# Substitutions in a minibinder against a deaminase

The target is a deaminase.

Target sequence: MVRKAVYTPEAPHPVGAYSQAIVAGDLLTISGQIPVDPATGRLSEGGPGEQTELIMRNIGAILSSVDLDYSDLVKVRIYTTGLKHFKEINEVYSRFFDKEPPARVFVEVSALPLGALVEIEAEAYLGK

Starting binder sequence: QTLLERLLEQRSAGLAIVRGLQAQLRALRHQLRAITDDGAASRARKASLRAQMDDLSAILAPIVEREKAIRDRMAQ

Computed backbone of the complex, before any changes:
Amino acid sequence: MVRKAVYTPEAPHPVGAYSQAIVAGDLLTISGQIPVDPATGRLSEGGPGEQTELIMRNIGAILSSVDLDYSDLVKVRIYTTGLKHFKEINEVYSRFFDKEPPARVFVEVSALPLGALVEIEAEAYLGK
Amino acid sequence: QTLLERLLEQRSAGLAIVRGLQAQLRALRHQLRAITDDGAASRARKASLRAQMDDLSAILAPIVEREKAIRDRMAQ
């Protein structure tokens, strides 16, 4: 059983005691992504939809670095600072899935790092 | 030009290189996943695509390691 940290410069650089993702056997587990632009290191100043799109692109970069894409996701957890954002977040999020979207949790929290409106963590299956 | 500005330019150029190589790998993966039959021509094409992906991955790996080292240094 191999345990390996995943890193790509196409996703935000970790700024603490965490990896972008971990491969453990056939499981990829992806750290919670807030909407940071990997080129600038800055949080998006856009609304919940723009923040969701950036997060999903960062997740996509992490997936690509281990030879996966969005269709390999099996679980997604979405955290938002306001359920009033649900429709906008969901409209953008849904565009990344064609068939059989992953299992999902979507909840409100009191705050997210750096004042983010949305944070998403995910898990993928590495088996083919 | 300051040291920070040079490091940011070096980071931006390296990111562009990684993005370009990853885009080529994504295109090859897409082509490979699209071949669903087992004919001799298809088997030969799959083998060629896998070889190209292996070559690009070997080029990409040390570049990613260098980019991580640059960004670790900038975080200090």

All structures and outcomes described here are computed predictions that have not been checked by experiment.

## Round 1: R71G

Arg71, in the binder's second helix, rests against the target's His13. Replacing it with glycine gives a predicted gain over the starting design, and R71G is carried forward.

Gly71 only grazes His13, but the neighbouring binder residue, Asp72, gains a backbone hydrogen bond with that histidine. Removing the long side chain may let this end of the helix settle better against the target loop.

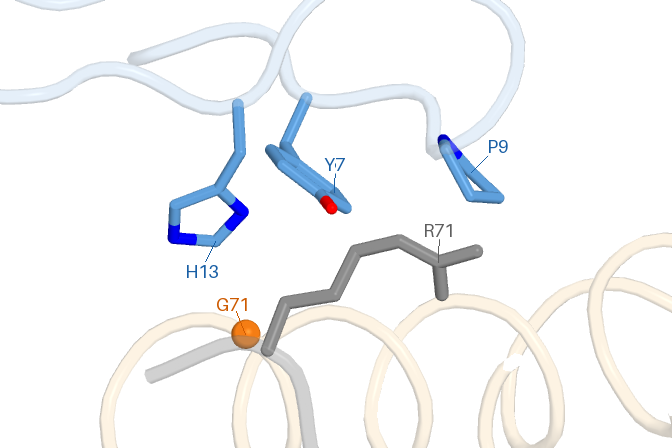
R71G is shown with the old side chain in gray, the new residue in orange and target residues Tyr7, Pro9 and His13 in blue. The close-ups each come from a single predicted structure, whose polar contacts are dashed; only those that persist from model to model count as bonds in the text.

## Round 2: R29V

In the binder's first helix, Arg29 lies against the target's Asp67, forms a salt bridge with it and hydrogen-bonds to the backbone of target Ser64. With valine here, predicted binding is much weaker than for the best design so far, so Arg29 stays.

The variant cannot be placed reliably on the target. Valine is short and uncharged, so losing the arginine's polar interactions is the likely cause.

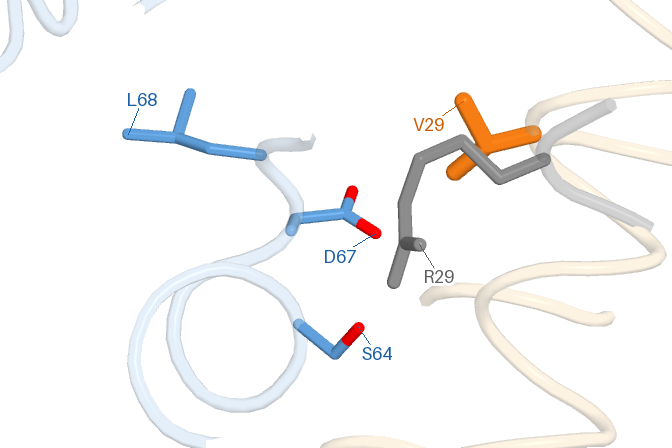
R29V is laid onto the earlier design's pose, beside target Ser64, Asp67 and Leu68.

## Round 3: R11F

This substitution puts phenylalanine in place of Arg11, a first-helix residue that only brushes the target's Pro38 in the best design so far. The predicted effect is strongly positive, and the best design so far becomes R11F/R71G.

Phe11 sits against target Pro9. Aromatic rings pair well with proline rings, and this nonpolar contact probably offers more than a flexible, charged side chain with little to hold.

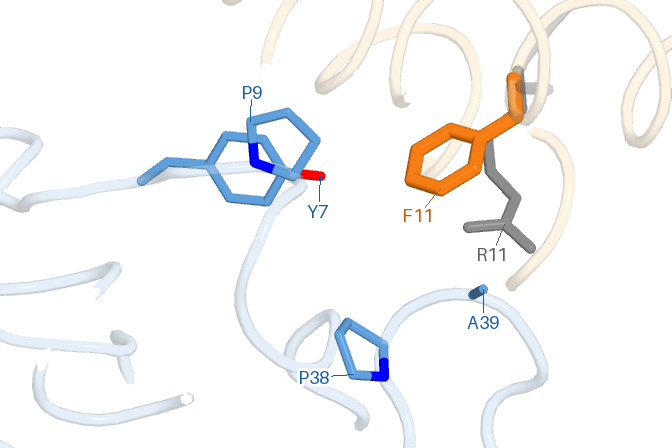
R11F is shown with target Tyr7, Pro9, Pro38 and Ala39.

## Round 4: Q22H

Gln22, midway along the binder's first helix, touches target Glu10 and Ser64. Changing it to histidine brings a large predicted loss, and glutamine is retained.

His22 hydrogen-bonds to Glu10 and contacts target Ser65 instead of Ser64. The rigid ring may fit this space less well than a flexible chain, at a cost that the new hydrogen bond does not repay.

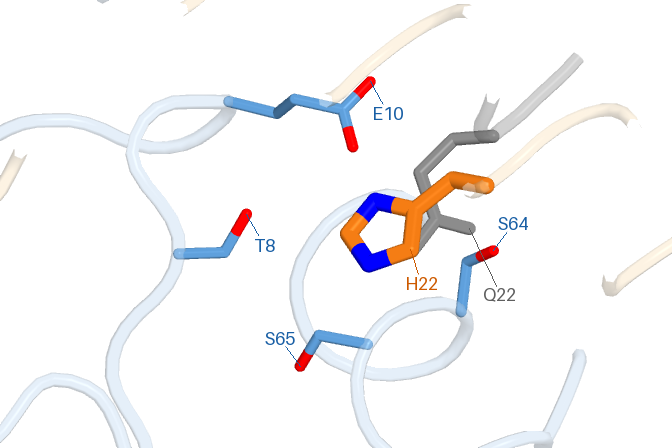
Q22H appears among target Thr8, Glu10, Ser64 and Ser65.

## Round 5: F11I

Isoleucine replaces the binder's Phe11, whose ring lies on target Pro9. Predicted binding becomes much weaker, so the design keeps phenylalanine.

Ile11 makes no consistent contact with the target. Hydrophobicity alone seems insufficient here, since the shorter, branched side chain lacks the ring's reach and flat face.

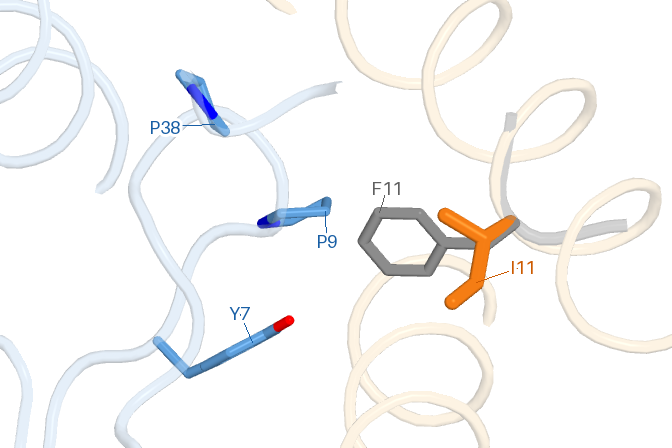
F11I is drawn with target Tyr7, Pro9 and Pro38.

## Round 6: Q22M

The binder's Gln22, in contact with target Glu10 and Ser64, is changed to methionine. Predicted binding is essentially unchanged, and the substitution is not adopted.

Met22 touches the same residues, while binder Arg26 gains a salt bridge with Glu10 without evident net benefit. Taken with the histidine result, this suggests that a flexible, unbranched shape matters more than polarity at position 22.

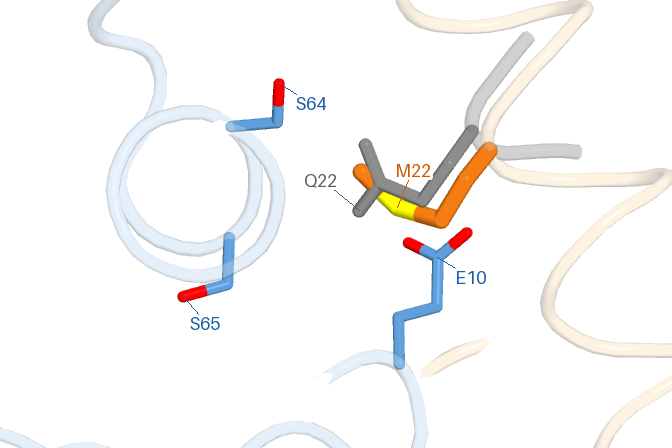
Q22M is shown beside target Glu10, Ser64 and Ser65.

## Round 7: K68G

Lys68, in the binder's second helix, leans on the target's Tyr7. Glycine in its place has a strongly negative predicted effect, and lysine remains.

Gly68 has only glancing contact with target Tyr7 and His13. The loss probably reflects the missing carbon chain against the tyrosine ring, and glycine may also loosen the helix at this point.

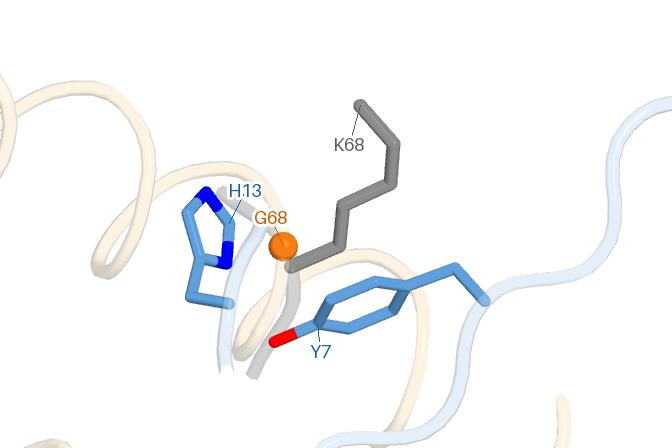
K68G is shown with target Tyr7 and His13.

## Round 8: A40E

Ala40, in the binder's second helix, has no lasting contact with the target. Substituting glutamate has a neutral predicted effect, so the best design so far is still R11F/R71G.

Glu40 does not engage the target either. The position appears too far from the interface for the added charge to matter.

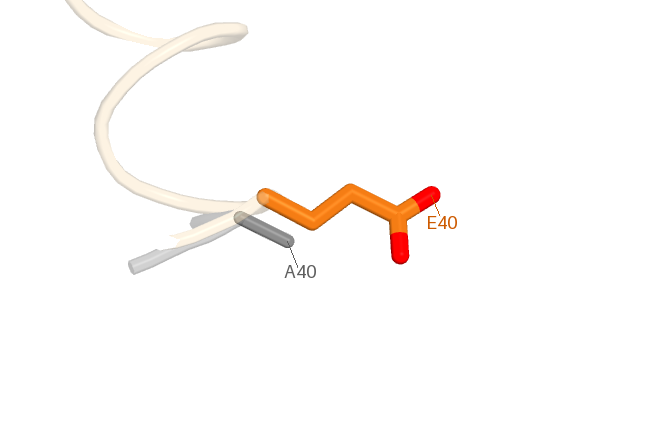
A40E is shown with no target residue near enough to draw.

## Round 9: L15F

Leu15, in the binder's first helix, nestles among target Pro9, Glu10 and Ala39. Exchanging it for phenylalanine produces a large predicted loss, and leucine is kept.

No dependable bound arrangement emerges, so the new contacts are unknown. One plausible reading is that the space where these target loops meet accommodates leucine but not a broader, stiffer ring.

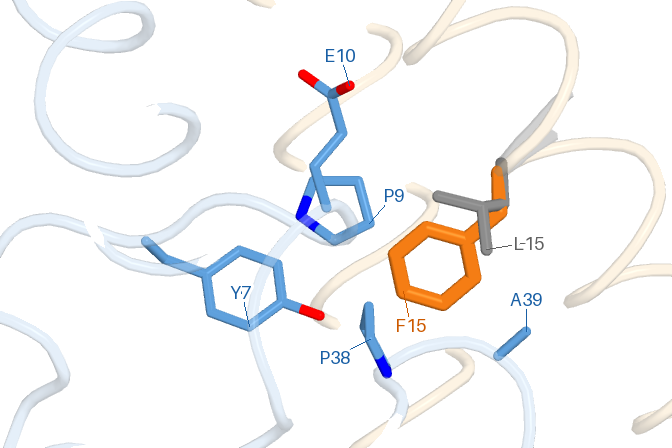
L15F is overlaid on the earlier design's pose, with target Tyr7, Pro9, Glu10, Pro38 and Ala39.

## Round 10: S12Q

Glutamine replaces Ser12, a residue of the binder's first helix that makes no consistent target contact. Predicted binding is stronger, making R11F/S12Q/R71G the best design so far.

Gln12 forms a hydrogen bond to the backbone of target Ala39. Its extra length probably brings a polar group to a loop that serine cannot reach.

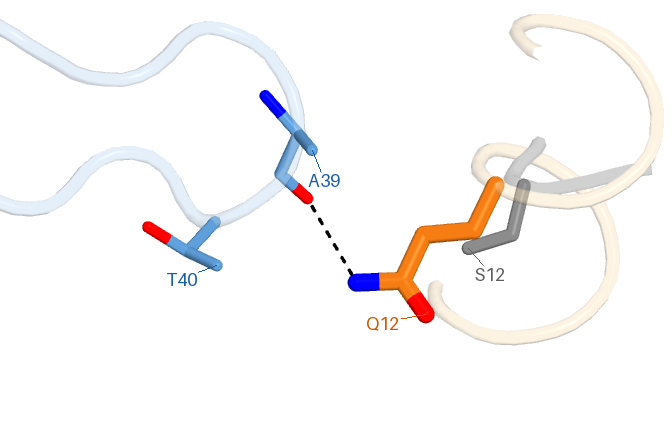
S12Q appears next to target Ala39 and Thr40.

## Round 11: K68A

The binder's Lys68, which lies along target Tyr7, is shortened to alanine. The result is a predicted loss, and the substitution is set aside.

Ala68 still touches Tyr7, though a methyl group presumably covers less of the ring than lysine does. That remaining contact, together with alanine's preference for helices, could explain why the penalty is milder than with glycine.

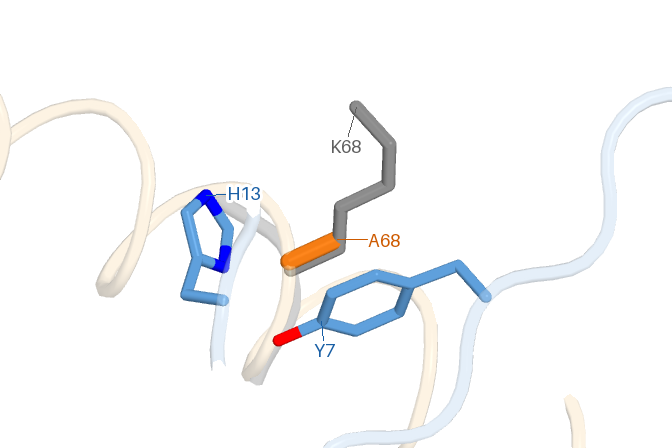
K68A is drawn beside target Tyr7 and His13.

## Round 12: L15R

Arginine takes the place of binder Leu15, which contacts target Pro9, Glu10 and Ala39. The predicted effect is strongly negative, so Leu15 stays.

Arg15 still touches Pro9 and Ala39, hydrogen-bonds to the Pro9 backbone and forms a salt bridge with Glu10. Binder Arg19 also gains a salt bridge with Glu10, but the binder's Val18, Arg19 and Gln22 all lose their close packing against that residue. As with phenylalanine, a larger side chain seems to disturb a snug fit, and the added polar interactions do not appear to compensate.

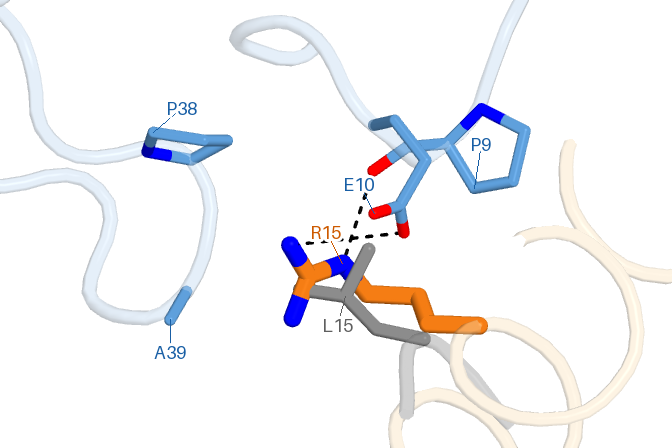
L15R is shown among target Pro9, Glu10, Pro38 and Ala39.

## Round 13: K68R

Binder Lys68, the neighbour of target Tyr7, becomes arginine. There is no appreciable predicted gain or loss, and the design continues with lysine.

Arg68 keeps the contact with Tyr7. Set against glycine and alanine, this points to a need for a long side chain, although these variants do not separate length from positive charge.

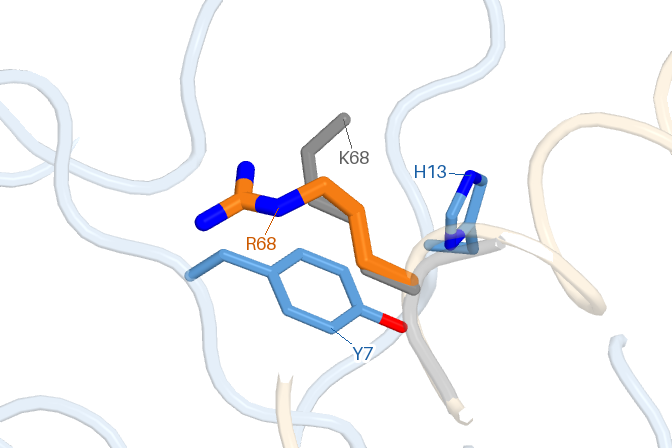
K68R appears with target Tyr7 and His13.

## Round 14: F11I

The binder's Phe11, resting on target Pro9, is again changed to isoleucine, now with Gln12 beside it. A large predicted loss follows, and Phe11 is retained.

Ile11 again finds no stable contact, although binder Arg33 picks up a hydrogen bond to the backbone of target Asp67. Neither that bond nor Gln12 seems able to stand in for the aromatic ring.

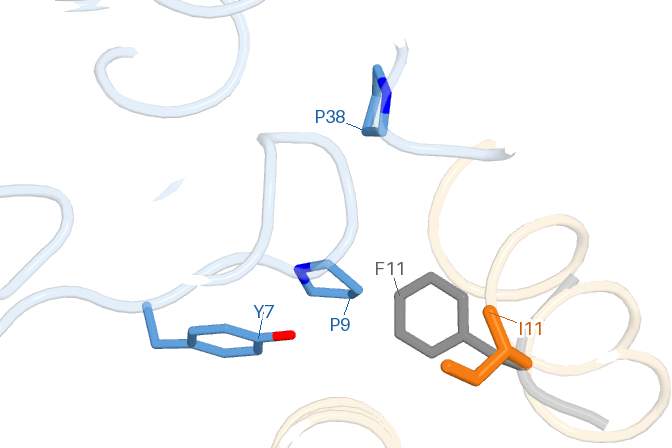
F11I is shown near target Tyr7, Pro9 and Pro38.

## Round 15: V64D

Val64, in the binder's second helix, sits against target Pro9. With aspartate at this position, predicted binding is far weaker, and valine is kept.

The variant's placement on the target is too uncertain to describe. A likely explanation is that aspartate removes a nonpolar contact and puts a charge against a proline ring, which cannot replace the water that a carboxylate sheds on burial.

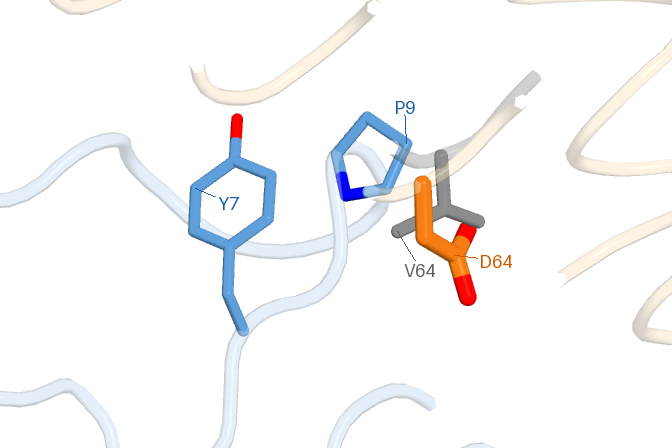
V64D is superimposed on the earlier design's pose, with target Tyr7 and Pro9.

## Round 16: R29K

Lysine replaces binder Arg29, which hydrogen-bonds to the backbone of target Ser64 and lies against target Asp67 in a salt bridge. The predicted effect is negative, so arginine remains.

Lys29 preserves the interactions with Asp67 but lacks the bond to Ser64. Binder Arg26 also loses contact with Ser64, and binder Arg33 loses its salt bridge with target Asp72. Positive charge appears to do only part of the job, with arginine's broad guanidinium group able to engage the acid and the backbone together.

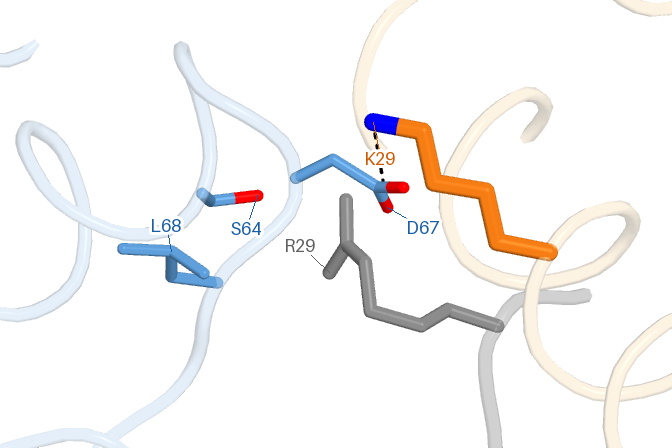
R29K is shown with target Ser64, Asp67 and Leu68.

## The R11F/S12Q/R71G design

The best design overall carries R11F/S12Q/R71G. Its predicted binding is much stronger than that of the starting design, and its interface is modelled with confidence.

Final binder sequence: QTLLERLLEQFQAGLAIVRGLQAQLRALRHQLRAITDDGAASRARKASLRAQMDDLSAILAPIVEREKAIGDRMAQ

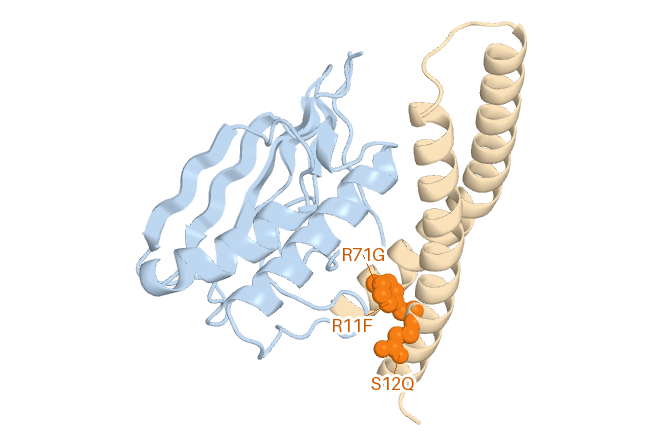
The whole complex is shown with the target in pale blue, the binder in pale orange and the R11F/S12Q/R71G positions as orange spheres.

## What this target wants from a binder

The predictions favor a close nonpolar fit around the target's Pro9, supplied by the binder's Phe11, Leu15 and Val64. Position 11 does best with an aromatic ring, position 15 with leucine rather than anything larger that was tried, and position 64 with valine rather than an acid. Binder Val18 and Glu67 also touch this proline but were not varied.

Nearby, the predictions favor a long side chain, lysine or arginine, at binder position 68 against target Tyr7. Glutamine at position 12 reaches the backbone of target Ala39, and either glutamine or methionine suits position 22 beside target Glu10. Glycine is preferred to arginine at position 71, near target His13. At the target's acidic patch, the favored residue is arginine at binder position 29, linking target Asp67 and Ser64, while the unvaried binder Arg33 pairs with target Asp69 and Asp72.

The binder changes to avoid, on these predictions, are isoleucine at 11, extra bulk at 15, histidine at 22, valine or lysine at 29, aspartate at 64 and a shortened side chain at 68. New hydrogen bonds and salt bridges are no assurance of a predicted gain, particularly when they displace existing packing.